Editing an antibody Fv against a KaiB domain-containing protein

The starting design is an antibody Fv modelled on a KaiB domain-containing protein from an Acidobacteriota bacterium. All structures and binding effects described here are computed, not measured.

Target: MLLRRILRLVHPRPAVGKTRIELVLYVSAASSHTATARRNCEALLARFDQRRVRFEVCDISRHPDRAESDGICFTPVLMKKRPLPRAYVIGDLSNTAALMDLLVSCGVDPLR

Starting design: VH: QVQLQESGAEVMKPGASVKISCKATGYTFTDYEMEWVKQRPGHGLEWIGEIDPSDGDTYYNEKFKGKATFTADTSSNTAYMQLSSLTSEDSAVYYCARSDYALDYWGQGTTLTVSS VL: DIELTQSPATLSVTPGDSVSLSCRASQSDFFPIHWYQQKSHESPRLLIKYTNELDSGIPSRFSGSGSGTDFTLSINSVETEDFGMYFCQQRYFRSLTFGGGTKLEIK

Modelled complex:
Amino acid sequence: MLLRRILRLVHPRPAVGKTRIELVLYVSAASSHTATARRNCEALLARFDQRRVRFEVCDISRHPDRAESDGICFTPVLMKKRPLPRAYVIGDLSNTAALMDLLVSCGVDPLR
Amino acid sequence: QVQLQESGAEVMKPGASVKISCKATGYTFTDYEMEWVKQRPGHGLEWIGEIDPSDGDTYYNEKFKGKATFTADTSSNTAYMQLSSLTSEDSAVYYCARSDYALDYWGQGTTLTVSS
Amino acid sequence: DIELTQSPATLSVTPGDSVSLSCRASQSDFFPIHWYQQKSHESPRLLIKYTNELDSGIPSRFSGSGSGTDFTLSINSVETEDFGMYFCQQRYFRSLTFGGGTKLEIK
């Protein structure tokens, strides 16, 4: 429970208990960074209540129209689709601070 | 304290539909998702899906889409699973289980027998 | 798709033996495993949550360990009440998967 206590001290508590965050990790199958980005996302997300997280991996080579409509210019990039406004974390997520801040600001509690 | 009471055993013909209930007591029904699990005799556990009673949101195992339908009645603290177009492969014990990330409380199981 | 492979399928032991049951996840390195016991004609019961935490009221002879894709349920000095089926389970976001089970039976 230490992570939960630390996050509550530095981030405002959510107003609503059952928040769902929707995340899309855009990757390219040709990129050597795809596996790293996915592993880093999953490693962090596994420490949070995943029932409140919808996580999808999107290969831009299979879904170019979707990448275009979502404004994806680089891979890997993690997009928070919901709640609005949209947010983007560029890179392979080796630094977890941005994704942790997104989870906390959206009221996603640590798993333990 | 926490108790999940399922409806009684059912014997059904192929092609019929059945609705299994799971009445929750001893906790706030809308605070926890309800999971549904299938177990055929001598076999393992197979997850069917879940319902969030607070808003009625459902999520199904792909294998059971079109087979199972979940509802919840917050006035009676009861979750329901309907199974449609029954076949002999639907013969199993069906459990409801409360989700606190893990499945911490289970109903007693409802035995369904589908026979011609 | 997550698959959980439990081994062995059947484990025959004498009361007092210590045993380990294996659960291997196909691809989810970071997600915890939960363990359930099911005795004959009973509902499953949660034993271990989050890989290594005993649920309330579970005897201390049970323990869980593992990381990555390989997980173990250990029973130190099996008692006669421990015979039955054991299932591992993993949540990957909203999806749940159970292992095929290990039957612990008296030799």

Numbering is sequential along each chain. Binder residues are marked VH or VL, and unmarked residues are the target's. Acidic VH side chains pair with Lys18, Arg20, Arg51, Arg52 and Arg54, while VL Phe30, Phe31, Tyr92 and Phe93 lie along the helical stretch from Arg38 to Gln50. Each round edits the template, the best design so far, and is compared with it.

1. VH Asp57 pairs with Arg20 and Arg54, VH Ser99 makes a backbone hydrogen bond with Arg51, and VL Pro32 grazes Leu111. What does VH Asp57Leu/Ser99Glu with VL Pro32Glu do? Predicted binding is far weaker. No reliable pose emerges, so contacts cannot explain why, though leucine cannot form aspartate's salt bridges.

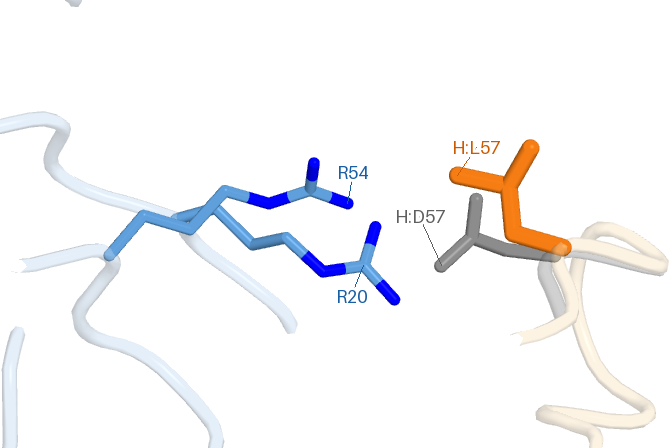
VH Asp57Leu is overlaid on the template's pose near Arg20 and Arg54, with the old side chain gray, the new one orange and target residues blue. The close-ups each come from a single predicted structure, whose polar contacts are dashed; the text goes by what most predictions agree on, which may be fewer bonds.

2. VH Glu33 pairs with Arg51 and Arg52, VL Asp29 pairs with Arg39, and VL Arg94 sits near Arg20 and Arg54. How does VH Glu33Trp with VL Asp29Pro/Arg94Gln fare? It outperforms the template in silico and replaces it. The tryptophan packs against Arg51 and Arg52, the proline makes no lasting contact, and the glutamine hydrogen-bonds to the backbone of Gln50, Arg51 and Val53. Relief of like-charge repulsion may help offset several lost salt bridges.

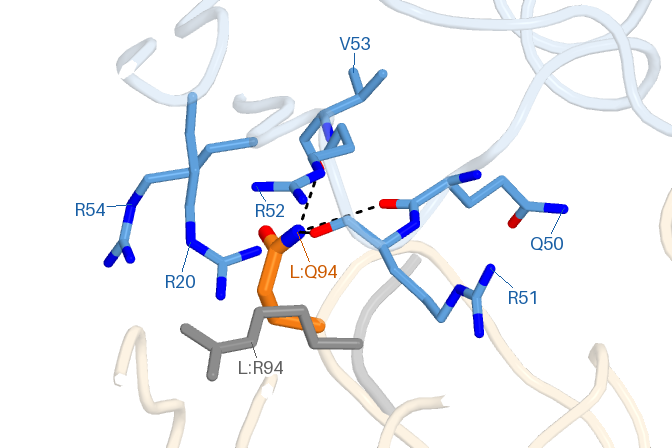
VL Arg94Gln is shown with Arg20 and the stretch from Gln50 to Arg54.

3. VH Ser54 brushes Arg52, and VH Tyr101 in CDR-H3 now rests against Asp49 and Leu111. What follows from VH Ser54Phe/Tyr101Gly? The pair underperforms badly in silico. With no dependable pose, the cause stays open.

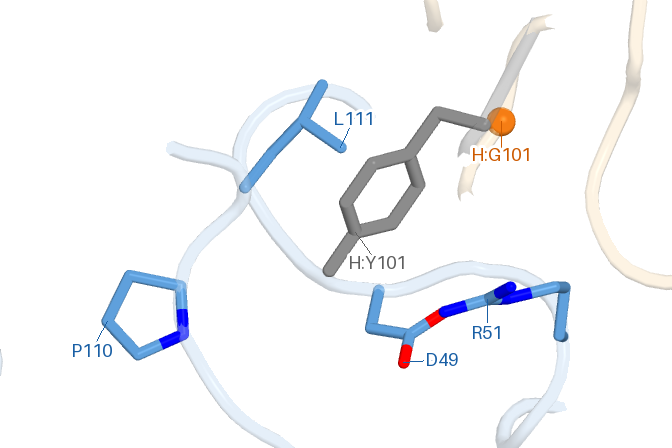
VH Tyr101Gly is overlaid on the template's pose near Asp49, Arg51 and Leu111.

4. VH Asp52 in CDR-H2 pairs with Arg52, and VH Tyr101 still meets Asp49 and Leu111. What about VH Asp52Tyr/Tyr101Gly? Predicted binding is stronger, and this becomes the template. The new tyrosine hydrogen-bonds to Arg8, while the glycine only skims Leu111. The pose shifts, bringing VH Asp31 and Tyr32 to Arg112 and letting VH Trp33 bond to Asp49. Round 3 shared the glycine, so its value seems to depend on its partner.

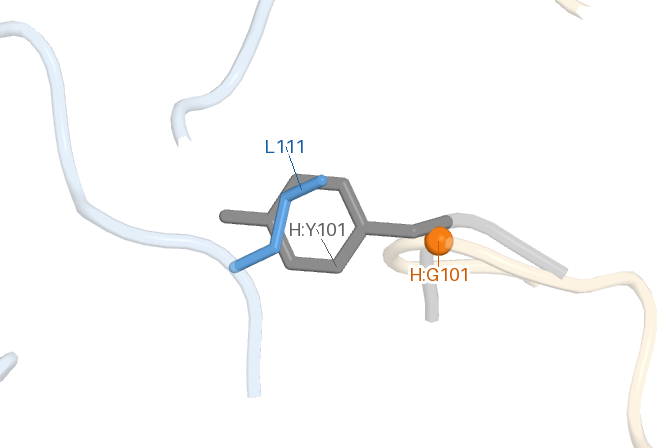
VH Tyr101Gly is shown near Leu111, with the old binder overlaid on the new pose.

5. VH Tyr59 lies against Lys18 and Arg51, bonding to the latter's backbone, and VH Ser99 hydrogen-bonds to Arg51. How does VH Tyr59Ser/Ser99Asp compare? It underperforms by a wide margin in silico. The serine bonds to Arg54 and the aspartate pairs with Arg51, but the pose moves. These gains apparently fail to cover the loss of round 4's Arg112 and Asp49 contacts.

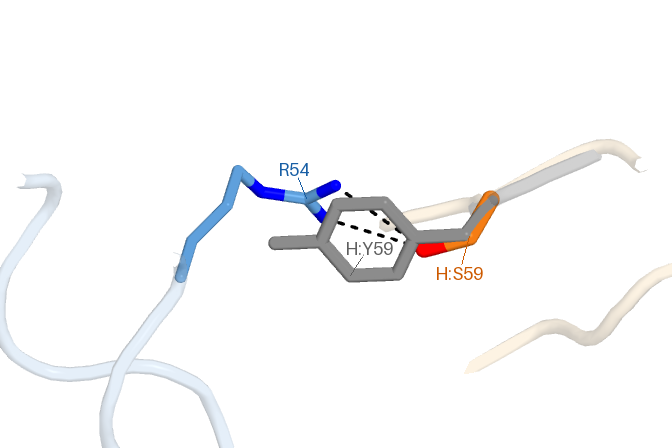
VH Tyr59Ser is shown near Arg54, with the old binder overlaid on the new pose.

6. VH Asp31 engages Arg5, Arg8 and Arg112, VH Glu35 pairs with Arg51, and VL Tyr92 grazes Gln50 and Phe55. What comes of VH Asp31Glu/Glu35Tyr with VL Tyr92Leu? Predicted binding is much weaker. In a shifted pose the leucine packs against Phe55, but both VH positions lose their salt bridges, a plausible cost on so basic a surface.

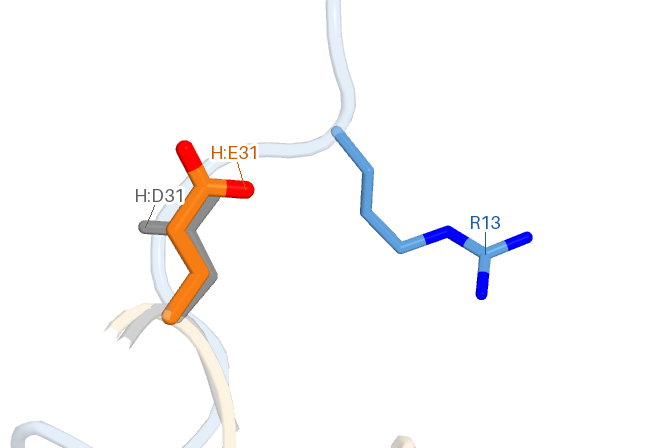
VH Asp31Glu is shown near Arg13, with the old binder overlaid on the new pose.

7. VH Tyr52 bonds to Arg8, VH Gly101 skims Leu111, and VL Pro29 brushes Arg38 and Glu42. Where does VH Tyr52Glu/Gly101Asn with VL Pro29Ile lead? In silico, it underperforms heavily. The glutamate pairs with Lys18, Arg20 and Arg52, but the other two contribute little contact, and the shifted binder loses its hold on Arg112. Charge matching alone seems insufficient.

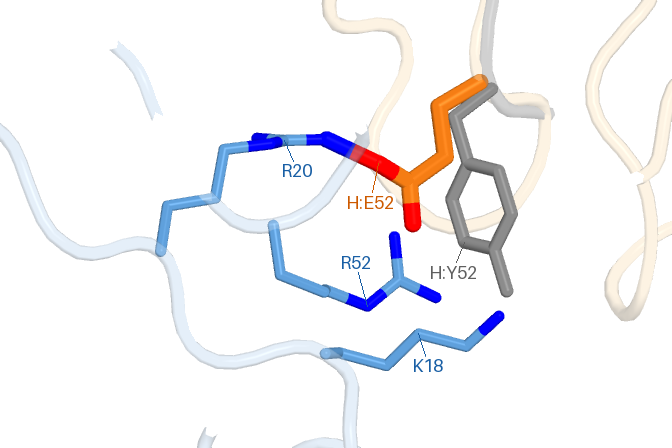
VH Tyr52Glu is shown near Lys18, Arg20 and Arg52, with the old binder overlaid on the new pose.

8. VH Tyr52 bonds to Arg8, VH Asp57 to Arg52 and VH Ser99 to Arg51. What is the effect of VH Tyr52Phe/Asp57Thr/Ser99Glu? Predicted binding is far weaker. The pose changes, with phenylalanine against Val16 and Gly17, threonine against Lys18 and glutamate paired with Arg51. Removing the tyrosine hydroxyl and the aspartate charge may cost more than this packing returns.

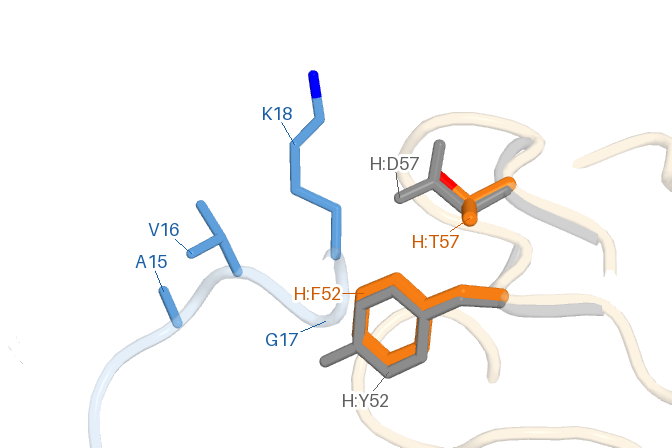
VH Tyr52Phe/Asp57Thr is shown near Ala15 through Lys18, with the old binder overlaid on the new pose.

9. VH Ser99 hydrogen-bonds to Arg51, and VL Tyr92 lightly touches Gln50 and Phe55. How does VH Ser99Thr with VL Tyr92Gly do? It underperforms severely in silico and has no trustworthy pose. Threonine adds branching and glycine loosens CDR-L3, but neither can be singled out.

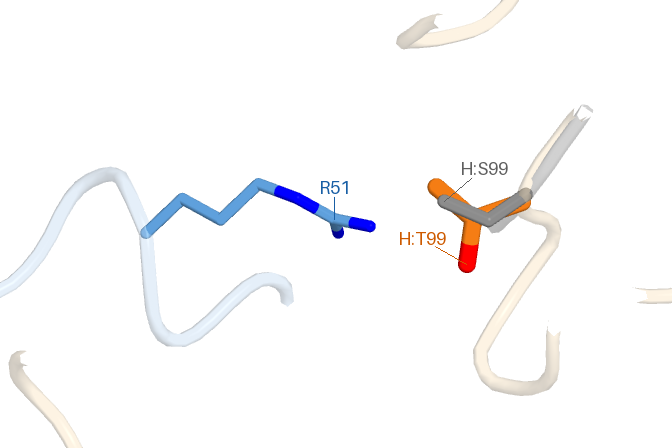
VH Ser99Thr is overlaid on the template's pose near Arg51.

10. VH Ser54 has no lasting contact, VH Tyr59 meets Lys18 and Arg51, and VH Ser99 bonds to Arg51. What does VH Ser54Phe/Tyr59Ser/Ser99Asp give? Predicted binding is stronger, making this the template. The phenylalanine rests on Gly17, the serine bonds to Arg20 and Arg54, and the aspartate pairs with Arg51. In the new pose, VH Trp33 and Glu50 engage Arg20, and VH Tyr52 bonds to the Lys18 backbone. Only VH Phe54 separates this from round 5, so it makes the difference here, perhaps by seating CDR-H2 against the target loop. Round 3 shows that it does not suffice everywhere.

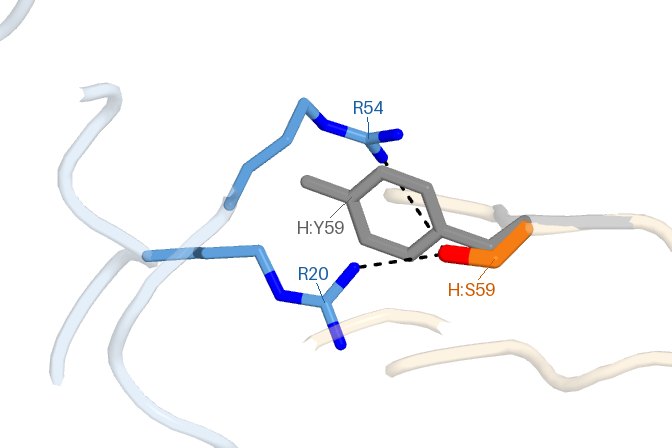
VH Tyr59Ser is shown near Arg20 and Arg54, with the old binder overlaid on the new pose.

11. VH Ser59 bonds to Arg20 and Arg54, VH Gly101 grazes Arg51, and VL Phe30 covers Arg39, Glu42 and Ala43. What happens with VH Ser59Glu/Gly101Trp and VL Phe30Ile? The variant underperforms greatly in silico. The glutamate holds only Arg54, and the isoleucine trades Arg39 for Ala46. The tryptophan reaches Asp49, Arg51 and Leu111, but may displace VL Tyr50, which leaves Leu111.

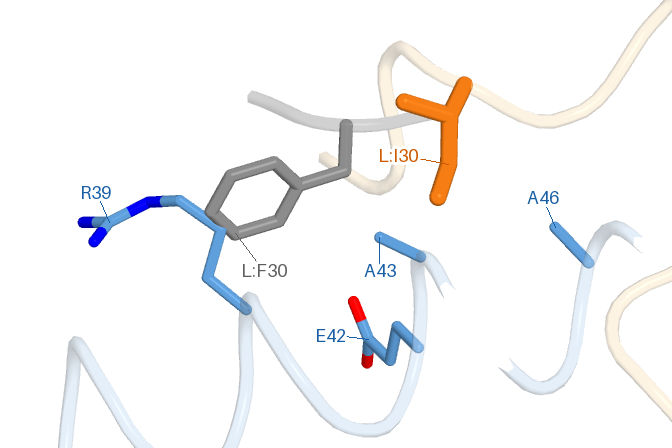
VL Phe30Ile is shown with Arg39, Glu42, Ala43 and Ala46.

12. VH Ser59 links Arg20 and Arg54, and VL Ser28 hydrogen-bonds to Glu42. How does VH Ser59Gln with VL Ser28Lys compare? Predicted binding is weaker. The glutamine keeps only Arg54, and the lysine ends up near Arg38 instead of pairing with Glu42, probably adding repulsion.

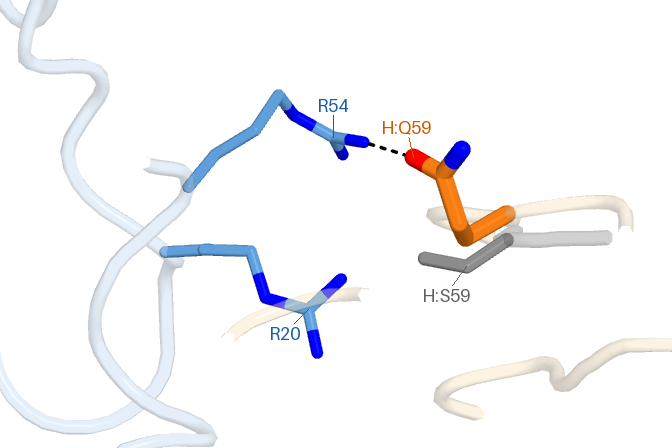
VH Ser59Gln is shown with Arg20 and Arg54.

13. VH Ser59 bonds to both arginines, VL Tyr50 rests on Leu111, and VL Glu53 brushes Arg112. What about VH Ser59Tyr with VL Tyr50Phe/Glu53Gln? Predicted binding is much weaker. The phenylalanine keeps Leu111 and the glutamine has no stable contact. The restored tyrosine only grazes the arginines, and VH Thr58 loses its backbone bond with Arg54, suggesting that this pose suits a small side chain at VH 59.

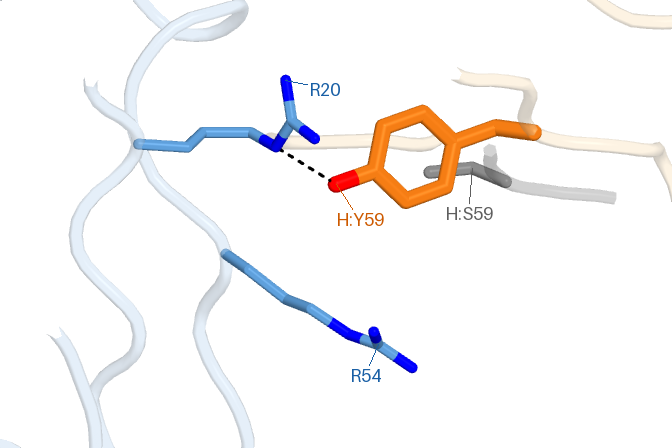
VH Ser59Tyr is shown with Arg20 and Arg54.

14. VH Phe54 rests on Gly17, VH Gly101 grazes Arg51, and VL Arg91 lies against Gln50 and Arg51, near the like-charged Arg20. What results from VH Phe54Tyr/Gly101Pro with VL Arg91Gly? It strongly underperforms in silico. No convincing pose is available to explain this, although proline restricts a backbone and glycine gives up the arginine's packing.

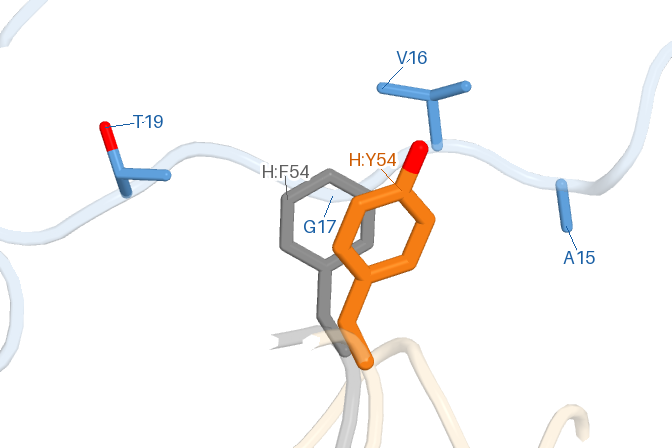
VH Phe54Tyr is overlaid on the template's pose near Val16, Gly17 and Thr19.

15. VH Thr30 has no regular contact, and VH Asp55 sits against Thr19. How does VH Thr30Ser/Asp55Glu fare? Predicted binding is far weaker. The serine stays free, the longer acid only brushes Gly17 and Thr19, and VH Tyr52 loses its Lys18 bond. CDR-H2 may need a close fit here.

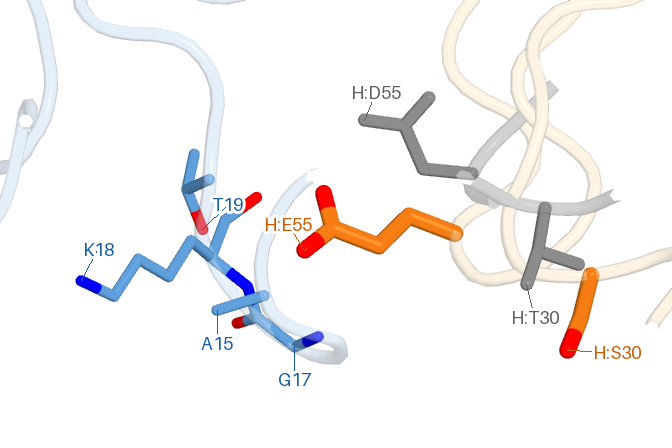
VH Thr30Ser/Asp55Glu is shown with Ala15, Gly17, Lys18 and Thr19.

16. VH Asp57 pairs with Arg54, while VH Asp100 and Gly101 skim Arg51. What does VH Asp57Ile/Asp100Met/Gly101Ser do? It underperforms in silico. The isoleucine meets Arg20, the methionine packs against Arg4, Asp49 and Leu111, and the serine bonds to the Leu111 backbone. The pose shifts, however, and lost bonds to Lys18, Arg20 and Arg54 may outweigh these gains.

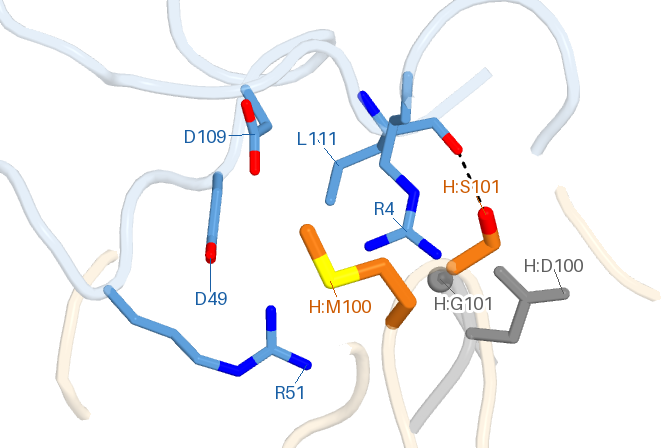
VH Asp100Met/Gly101Ser is shown near Arg4, Asp49, Arg51 and Leu111, with the old binder overlaid on the new pose.

17. VH Tyr52 bonds to the Lys18 backbone, VH Asp57 pairs with Arg54, and VL Phe31 covers Glu42, Ala46 and Gln50. What follows from VH Tyr52Leu/Asp57Tyr with VL Phe31Leu? Predicted binding is much weaker, with no reliable pose. All three edits alter contacting residues, so the cause cannot be isolated.

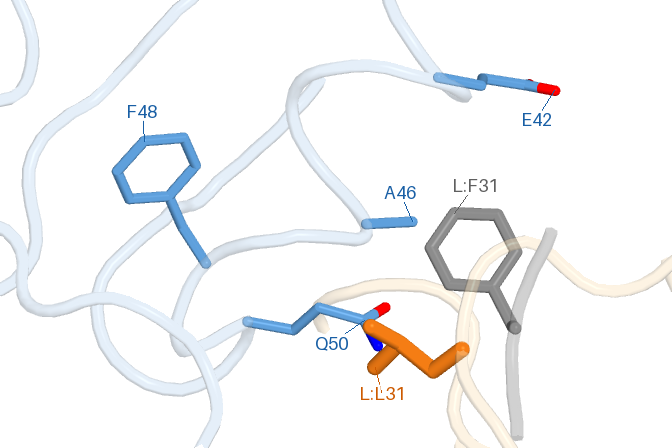
VL Phe31Leu is overlaid on the template's pose near Glu42, Ala46 and Gln50.

18. VH Tyr52 and Phe54 meet Lys18 and Gly17, and VH Gly101 grazes Arg51. How does VH Tyr52Asp/Phe54Ser/Gly101Leu compare? It underperforms by a large margin in silico. The aspartate pairs with Arg20 and the leucine packs against Asp49, Arg51 and Leu111. Yet the serine scarcely reaches Lys18, and VH Glu50, Asp55 and Thr58 lose contacts, suggesting that the two aromatic rings help position CDR-H2.

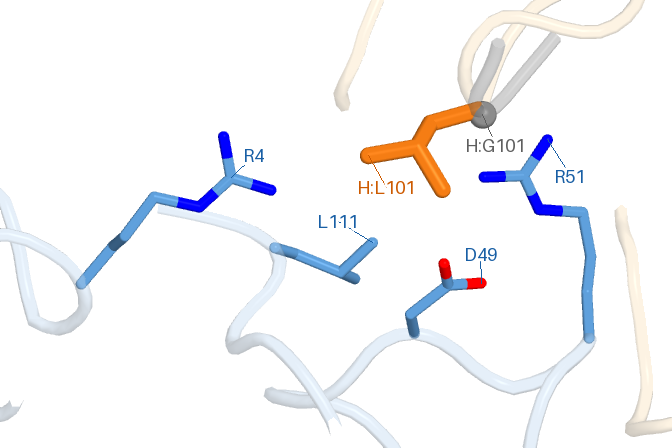
VH Gly101Leu is shown with Arg4, Asp49, Arg51 and Leu111.

The best design is that of round 10, carrying VH Glu33Trp/Asp52Tyr/Ser54Phe/Tyr59Ser/Ser99Asp/Tyr101Gly and VL Asp29Pro/Arg94Gln. It far outperforms the start in silico, and its interface is predicted with confidence.

Final design: VH: QVQLQESGAEVMKPGASVKISCKATGYTFTDYWMEWVKQRPGHGLEWIGEIYPFDGDTSYNEKFKGKATFTADTSSNTAYMQLSSLTSEDSAVYYCARDDGALDYWGQGTTLTVSS VL: DIELTQSPATLSVTPGDSVSLSCRASQSPFFPIHWYQQKSHESPRLLIKYTNELDSGIPSRFSGSGSGTDFTLSINSVETEDFGMYFCQQRYFQSLTFGGGTKLEIK

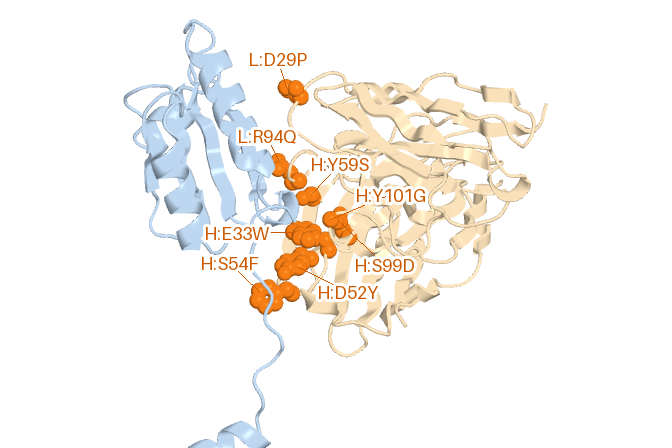
The final complex shows the target in pale blue and the binder in pale orange, with side chains changed from the start as orange spheres.

The predictions favor a binder that meets Arg20, Arg51 and Arg54 with both charge and packing: acids at VH 50, 57 and 99, tryptophan at VH 33, a small hydrogen-bonding serine at VH 59 and a neutral glutamine at VL 94. The loop from Gly17 to Thr19 suits VH Tyr52, Phe54 and the short Asp55. Aromatic VL residues 30, 31, 92 and 93 cover the helical face, with VL Ser28 bonding to Glu42 and VL Tyr50 resting on Leu111.

The predictions discourage new positive charges beside target arginines, removing the acid at VH 57, enlarging VH 59 or 101 in the final pose, and trading the CDR-H2 rings for salt bridges. Because edits came in groups, these preferences are inferences about combinations, and an edit that suits one setting may not suit another.